# Side-chain replacements in a minibinder against FliJ

The target is the flagellar FliJ protein from Eubacteriales.

Target sequence: MIRFNYRLQPLLNVKRQMEDMAKNDLAKKIIKLQEEQEKFNDVVNRKENCLDRIEEESARGVSVGRLRQYNDYLYCINQKLQFQQKNVDIASQEVEICRDKLIECVKEKKILETLKDKKMQQYMEDMMRAEEKIVEEIVYSKFIASKEEVSS

Starting binder: SEEEIEELKEEAEELNRKIIKFAIKLDDSDDPEVEKELNKLADEFYKLLNKIEEAKAELKEEEEEEEEQ

Predicted structure:
């Protein structure tokens, strides 16, 4: 009896490792994107806090000099928002590149898995035919032996 | 060196593309000659991966020796 042996199993194992590596790389890029999004949200919160303070002080009376200070700060915040938005976009693009790589790794792995399934199916069919042939030979041999015993 | 490692990785990528191309052909045709070539390419790929790991190990040893000095 021949045991099933997939000659490309070591290659399939390598492809599974490559998929795992691509998953890990994607996870790292997702974490980086989340960090950049948090930085963006922090700057948004700074802007909202600044606007709230302007509203509060305006209700109590505010000097022209203080309004200029708030406007200068808001200008800087808006510049930081634009800069941080660019960082988010770059990180998002890197996530998409890693995602596409993972998809490619999965496709390559599946091709080898499909070939393995075909080989396993052929092996099972071959074993069934070999077993049937062995049984047929045993039955024929017993039939011949019984004929010889009767004639003797 | 890092340059040697990058060259070996590029060879591995080219070999991987050939392997996948032949695997697709084998899936479509079940041609024994395609299977024979695919097995040969797979063996070459295994050897190349071992060379890459050996080169990485040598680079790591060189870095450790430089830090100790």

Every structure and binding outcome described here was predicted by computation, and none was measured.

## The binder's loop and second helix

The first design carried D30S, in the loop between the binder's helices, and was predicted to bind more weakly than the start. Asp30 had only grazed the target's Lys118, and serine made no steady contact. Farther away, binder Ala42 gained contact with target Leu11, but Asp43 lost its salt bridge to target Arg7, and Tyr46 lost its packing against target Pro10 and Leu11. These distant losses may explain the result better than the local change. The starting sequence remained the working design.

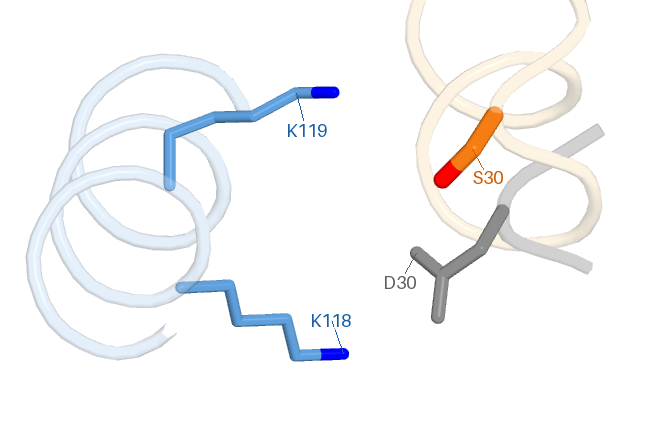
D30S near the target's Lys118 and Lys119, with the old side chain gray, the new one orange and target residues blue. Only one of the repeated predictions is pictured each time, with dashes for its possible hydrogen bonds; the description keeps to bonds found in a majority of the models.

With Y46Q, in the second helix, the modelled interaction got stronger. Tyr46 had rested against the target's Pro10 and Leu11 and hydrogen-bonded to the Leu11 backbone, whereas glutamine kept only the Pro10 contact. However, binder Ile19, Ile20 and Ala42 gained contacts with target Leu8, Leu112 and Arg7, respectively. Removing the bulky ring may have let both helices settle more closely. This became the working design.

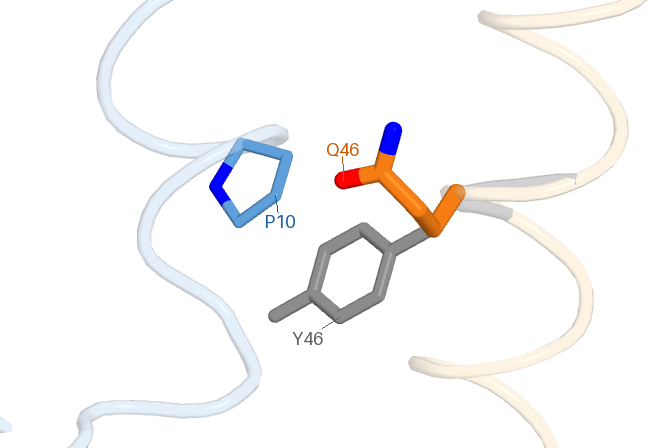
Y46Q beside the target's Pro10, with the old binder laid onto the new pose.

E35F, near the start of the same helix, made predicted binding much weaker. Glu35 had formed a salt bridge with the target's Lys119, and phenylalanine has no charge to offer a lysine. The variant could not be placed reliably on the target, so its contacts are unknown, but losing the charge pair is a plausible cause. Glu35 stayed.

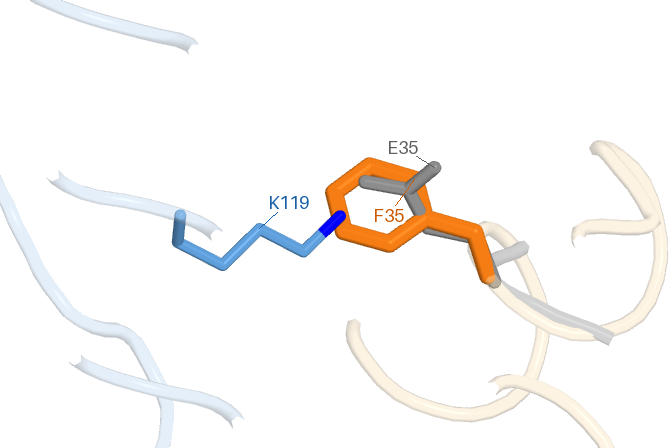
E35F near the target's Lys119, with the variant laid onto the earlier design's pose.

## The first helix and the target's Lys15 and Lys118

The design with D27I, near the end of the first helix, was predicted to bind more tightly. In the working design, Asp27 had held the target only through a hydrogen bond from its backbone to Lys118. Isoleucine preserved that bond and also nestled against target Ile111, Thr114 and Leu115, a largely nonpolar patch that probably suits a branched hydrocarbon better than a carboxylate.

Nearby, the backbones of binder Leu26 and Ser29 gained hydrogen bonds to Lys118, and Asp30 gained one to target Gln122, although Leu26 lost contact with Leu115. The working design now carried Y46Q/D27I.

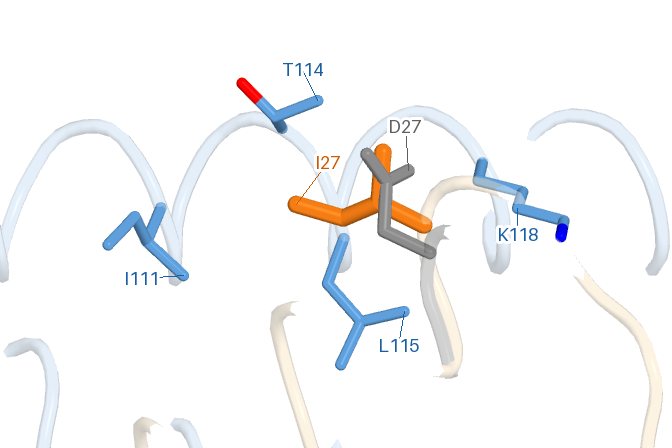
D27I with the target's Ile111, Thr114, Leu115 and Lys118.

N16V, midway along the first helix, left predicted binding about the same. Asn16 had hydrogen-bonded to the target's Lys15 and Glu108, while valine leaned on target Leu11 instead. A small hydrophobic contact apparently made up for the polar ones, and the replacement was not kept.

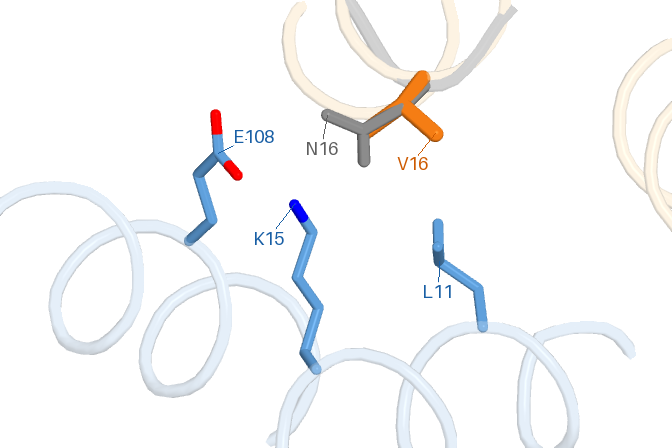
N16V among the target's Leu11, Lys15 and Glu108.

The modelled interaction also held steady with L26F. Phenylalanine lay against the target's Leu115 and Lys118, in place of Leu26's backbone hydrogen bond to Lys118. Meanwhile, binder Ile27 lost contact with target Ile111, and Ser29 and Asp30 lost their hydrogen bonds to Lys118 and Gln122. The added packing seems to have been offset by these losses, and Leu26 was retained.

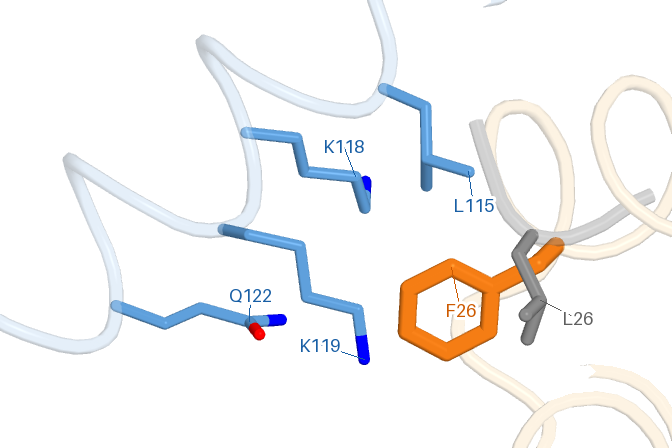
L26F with the target's Leu115, Lys118, Lys119 and Gln122.

## Second-helix positions outside the contact surface

I52V made no appreciable difference to predicted binding. Neither isoleucine nor valine touched the target steadily, so trimming a methyl group here had little to act on. The working design kept Ile52.

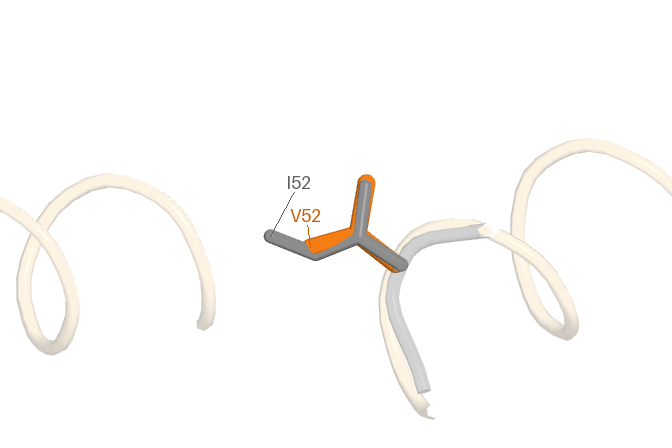
I52V, with no target residue close enough to be drawn.

K36D reversed a charge, and the design was predicted to bind about as tightly as before. Neither side chain had a lasting partner on the target, unlike the neighbouring Glu35, which suggests that a charge matters mainly when it is paired. Lys36 stayed.

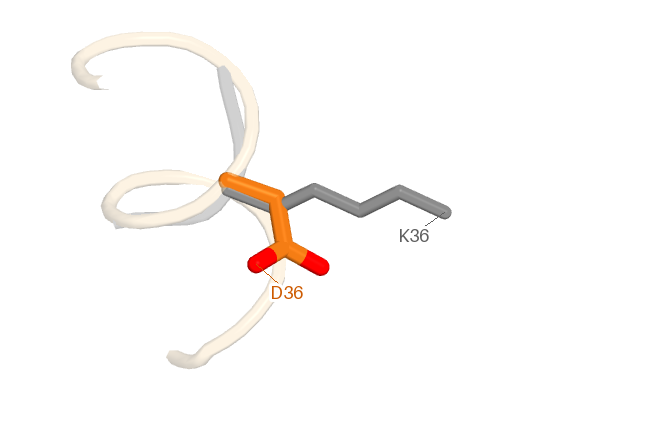
K36D, with no target residue near enough to show.

## The first helix along the target's hydrophobic face

With I24F, the modelled interaction was essentially unchanged. The ring met the target's Ile111 just as isoleucine had, while binder Ile27 lost contact with target Leu115. The larger side chain found no new partner and was not adopted.

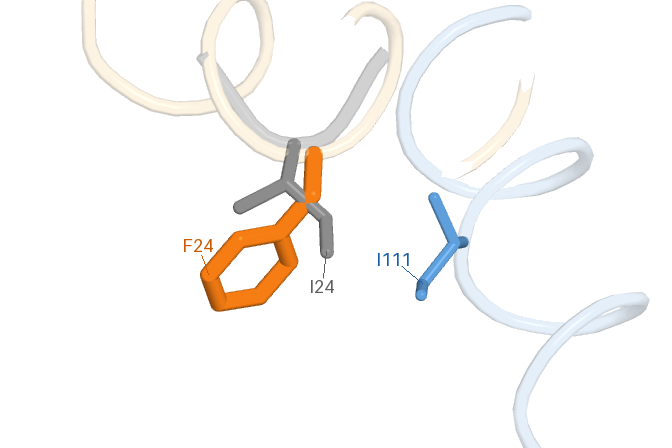
I24F beside the target's Ile111.

D28Q, at the end of the first helix, likewise had little effect on predicted binding. Asp28 had only brushed the target's Lys118, and glutamine made no steady contact, though binder Leu26 regained its contact with target Leu115. The acid seems to have contributed little, and the working design stood.

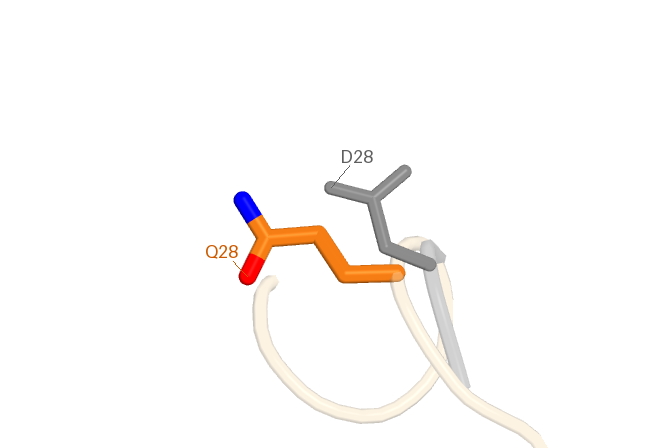
D28Q, with no target residue within drawing range.

A23L was predicted to bind far more weakly. The binder's Ala23 had sat just within reach of the target's Ile111 and Leu115. Leucine pressed against target Ile111 and Leu112, and the binder shifted position. Its Ile19, Ile20 and Ile24 lost their contacts with target Leu8, Leu112 and Ile111, respectively, while Glu35 and Asn39 formed new interactions with target Arg7.

The likely reading is that alanine's small size lets the helix lie close, and leucine wedged it away. A side chain with few contacts can therefore still matter. Ala23 was kept.

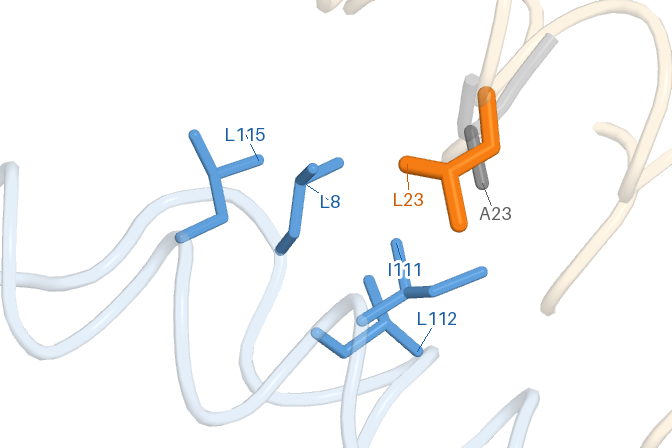
A23L among the target's Leu8, Ile111, Leu112 and Leu115, with the old binder laid onto the new pose.

Predicted binding hardly moved with I19L. Both isomers covered the target's Leu8 and Leu11. Binder Asn16, Leu26 and Asn39 picked up interactions with target Leu11, Leu115 and Arg7, respectively, while Ala42 lost touch with Leu8. Either aliphatic shape appeared to suit this patch, and Ile19 remained.

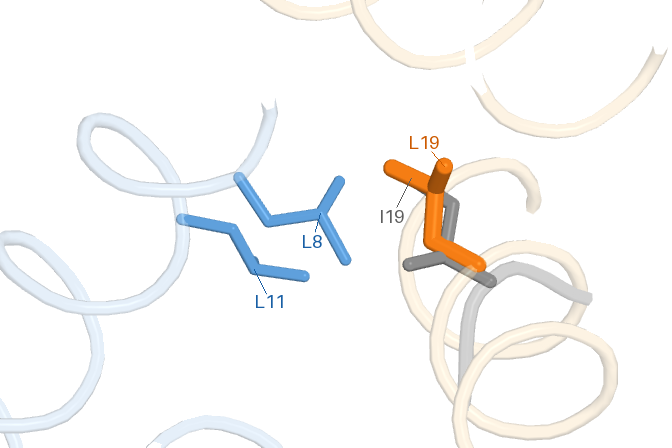
I19L against the target's Leu8 and Leu11.

The modelled interaction got weaker with N16Y. Tyrosine gave up Asn16's hydrogen bonds and spread across the target's Leu11, Lys15, Glu108 and Leu112, while binder Ala42 lost contact with target Arg7 and Leu8. Since valine had dropped the same hydrogen bonds without a penalty, the ring's bulk is the more likely cause. The replacement was discarded.

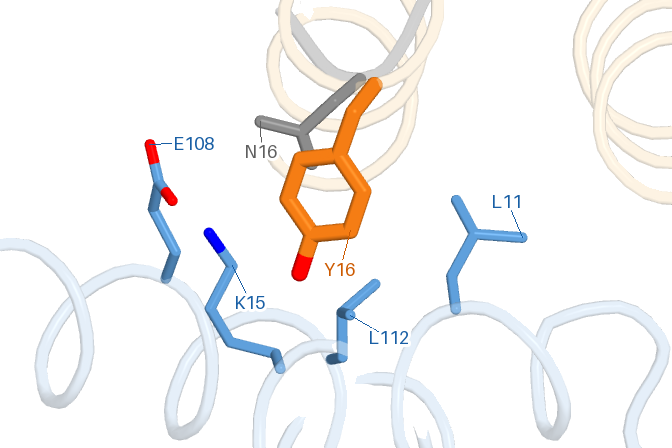
N16Y with the target's Leu11, Lys15, Glu108 and Leu112.

## The loop and the target's Ile111 to Gln122 stretch

S29N, in the loop, gave about the same predicted binding. The backbone of Ser29 had hydrogen-bonded to the target's Lys118, whereas asparagine only skimmed it. That bond appeared dispensable, perhaps because the binder's Leu26 and Ile27 still held the lysine. Ser29 was retained.

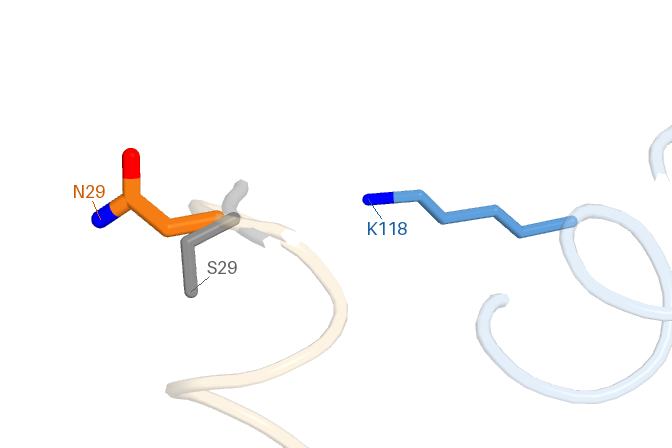
S29N near the target's Lys118.

L26V neither strengthened nor weakened the modelled interaction appreciably. Valine kept the backbone hydrogen bond to the target's Lys118 and added contact with Leu115, while binder Asp30 lost its bond to target Gln122. Together with L26F, this suggested room for hydrophobic side chains of several sizes. Leu26 stayed.

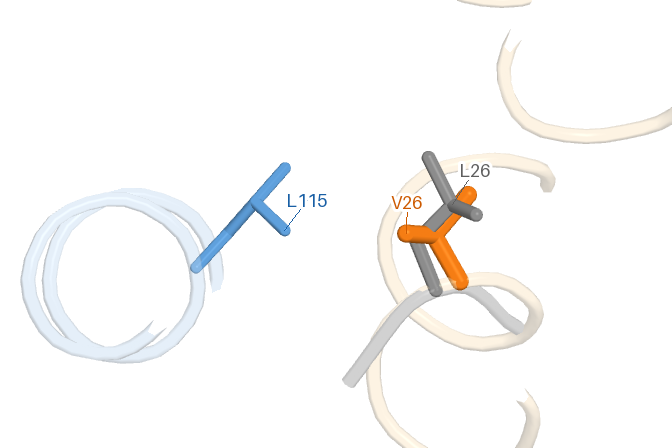
L26V beside the target's Leu115.

The I20L design was predicted to bind much as the working design did. Ile20 had lain against the target's Glu108 and Leu112, and leucine reached Ile111 as well. The extra contact brought no clear benefit, so the replacement was not carried forward.

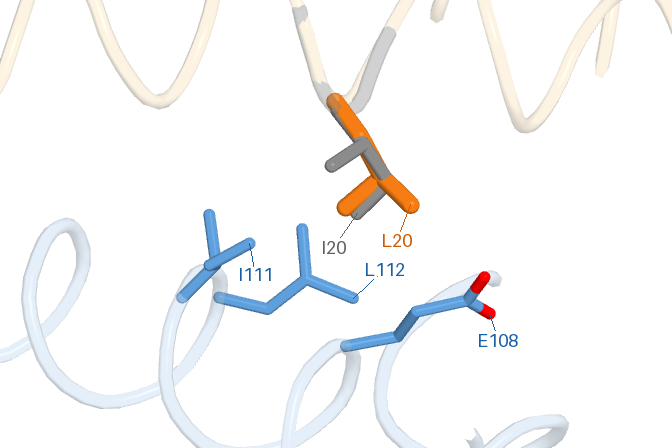
I20L with the target's Glu108, Ile111 and Leu112.

I24R left the modelled interaction about level. Arginine made only glancing contact with the target's Ile111, where isoleucine had fitted against it. With phenylalanine also tolerated, position 24 probably lies at the rim, where a charged tip can reach solvent. Ile24 was kept.

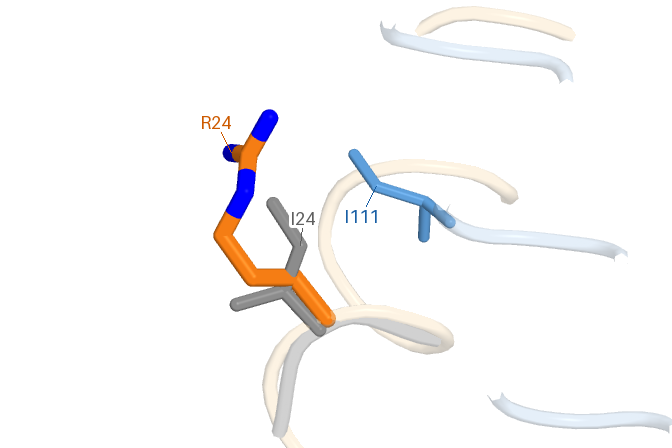
I24R near the target's Ile111.

D30S, now made alongside Y46Q/D27I, left predicted binding essentially unchanged. Here Asp30 had a salt bridge to the target's Lys118 and a hydrogen bond to Gln122, and serine scarcely reached either. Asp30's own contacts thus do not explain why the same replacement had been costly earlier. The difference may be that the second helix kept its contacts this time. The working design retained Asp30.

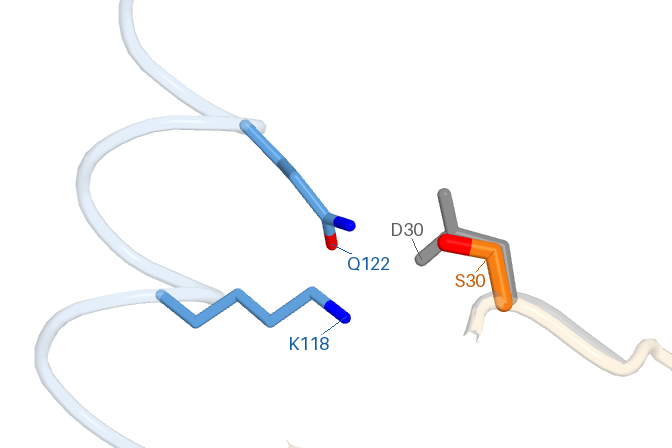
D30S near the target's Lys118 and Gln122.

## What this target wants from a binder

The best design overall carried Y46Q/D27I. It had a confidently modelled interface and was predicted to bind far more tightly than the start.

Final binder: SEEEIEELKEEAEELNRKIIKFAIKLIDSDDPEVEKELNKLADEFQKLLNKIEEAKAELKEEEEEEEEQ

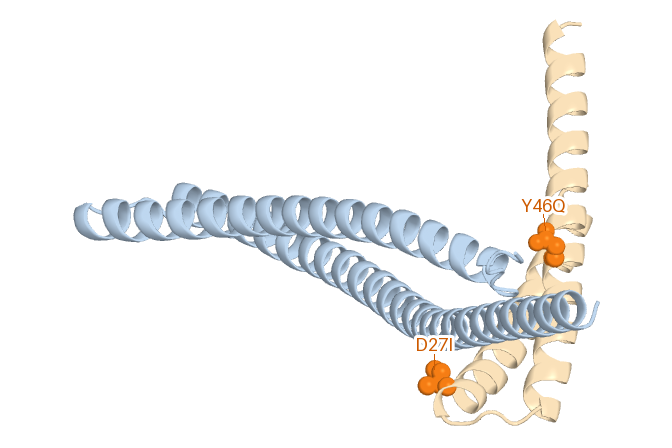
The final complex, with the target pale blue, the binder pale orange and the side chains that differ from the start as orange spheres.

The predictions favor a close hydrophobic fit along the binder's first helix: aliphatic side chains at 19 and 20 against the target's Leu8, Leu11 and Leu112, a small alanine at 23, and isoleucine at 27 against target Ile111, Thr114 and Leu115. Binder backbone around position 27 holds the target's Lys118.

On the second helix, they favor an acid at 35 for the target's Lys119 and glutamine over tyrosine at 46, beside target Pro10. Binder Leu38, Asn39, Ala42, Asp43, Phe45 and Leu49 also line the target's Arg7 to Val14 stretch, but they were never replaced, so their preferences are untested.

Binder positions 24, 26, 28, 29, 36 and 52 tolerated the replacements tried, while the effect of serine at 30 depended on the rest of the sequence. The changes to avoid, going by the predictions, are added bulk at 23, a large ring at 16 and trading the acid at 35 for an aromatic. More contacts at one residue were no guarantee of tighter predicted binding, especially when its neighbours lost theirs.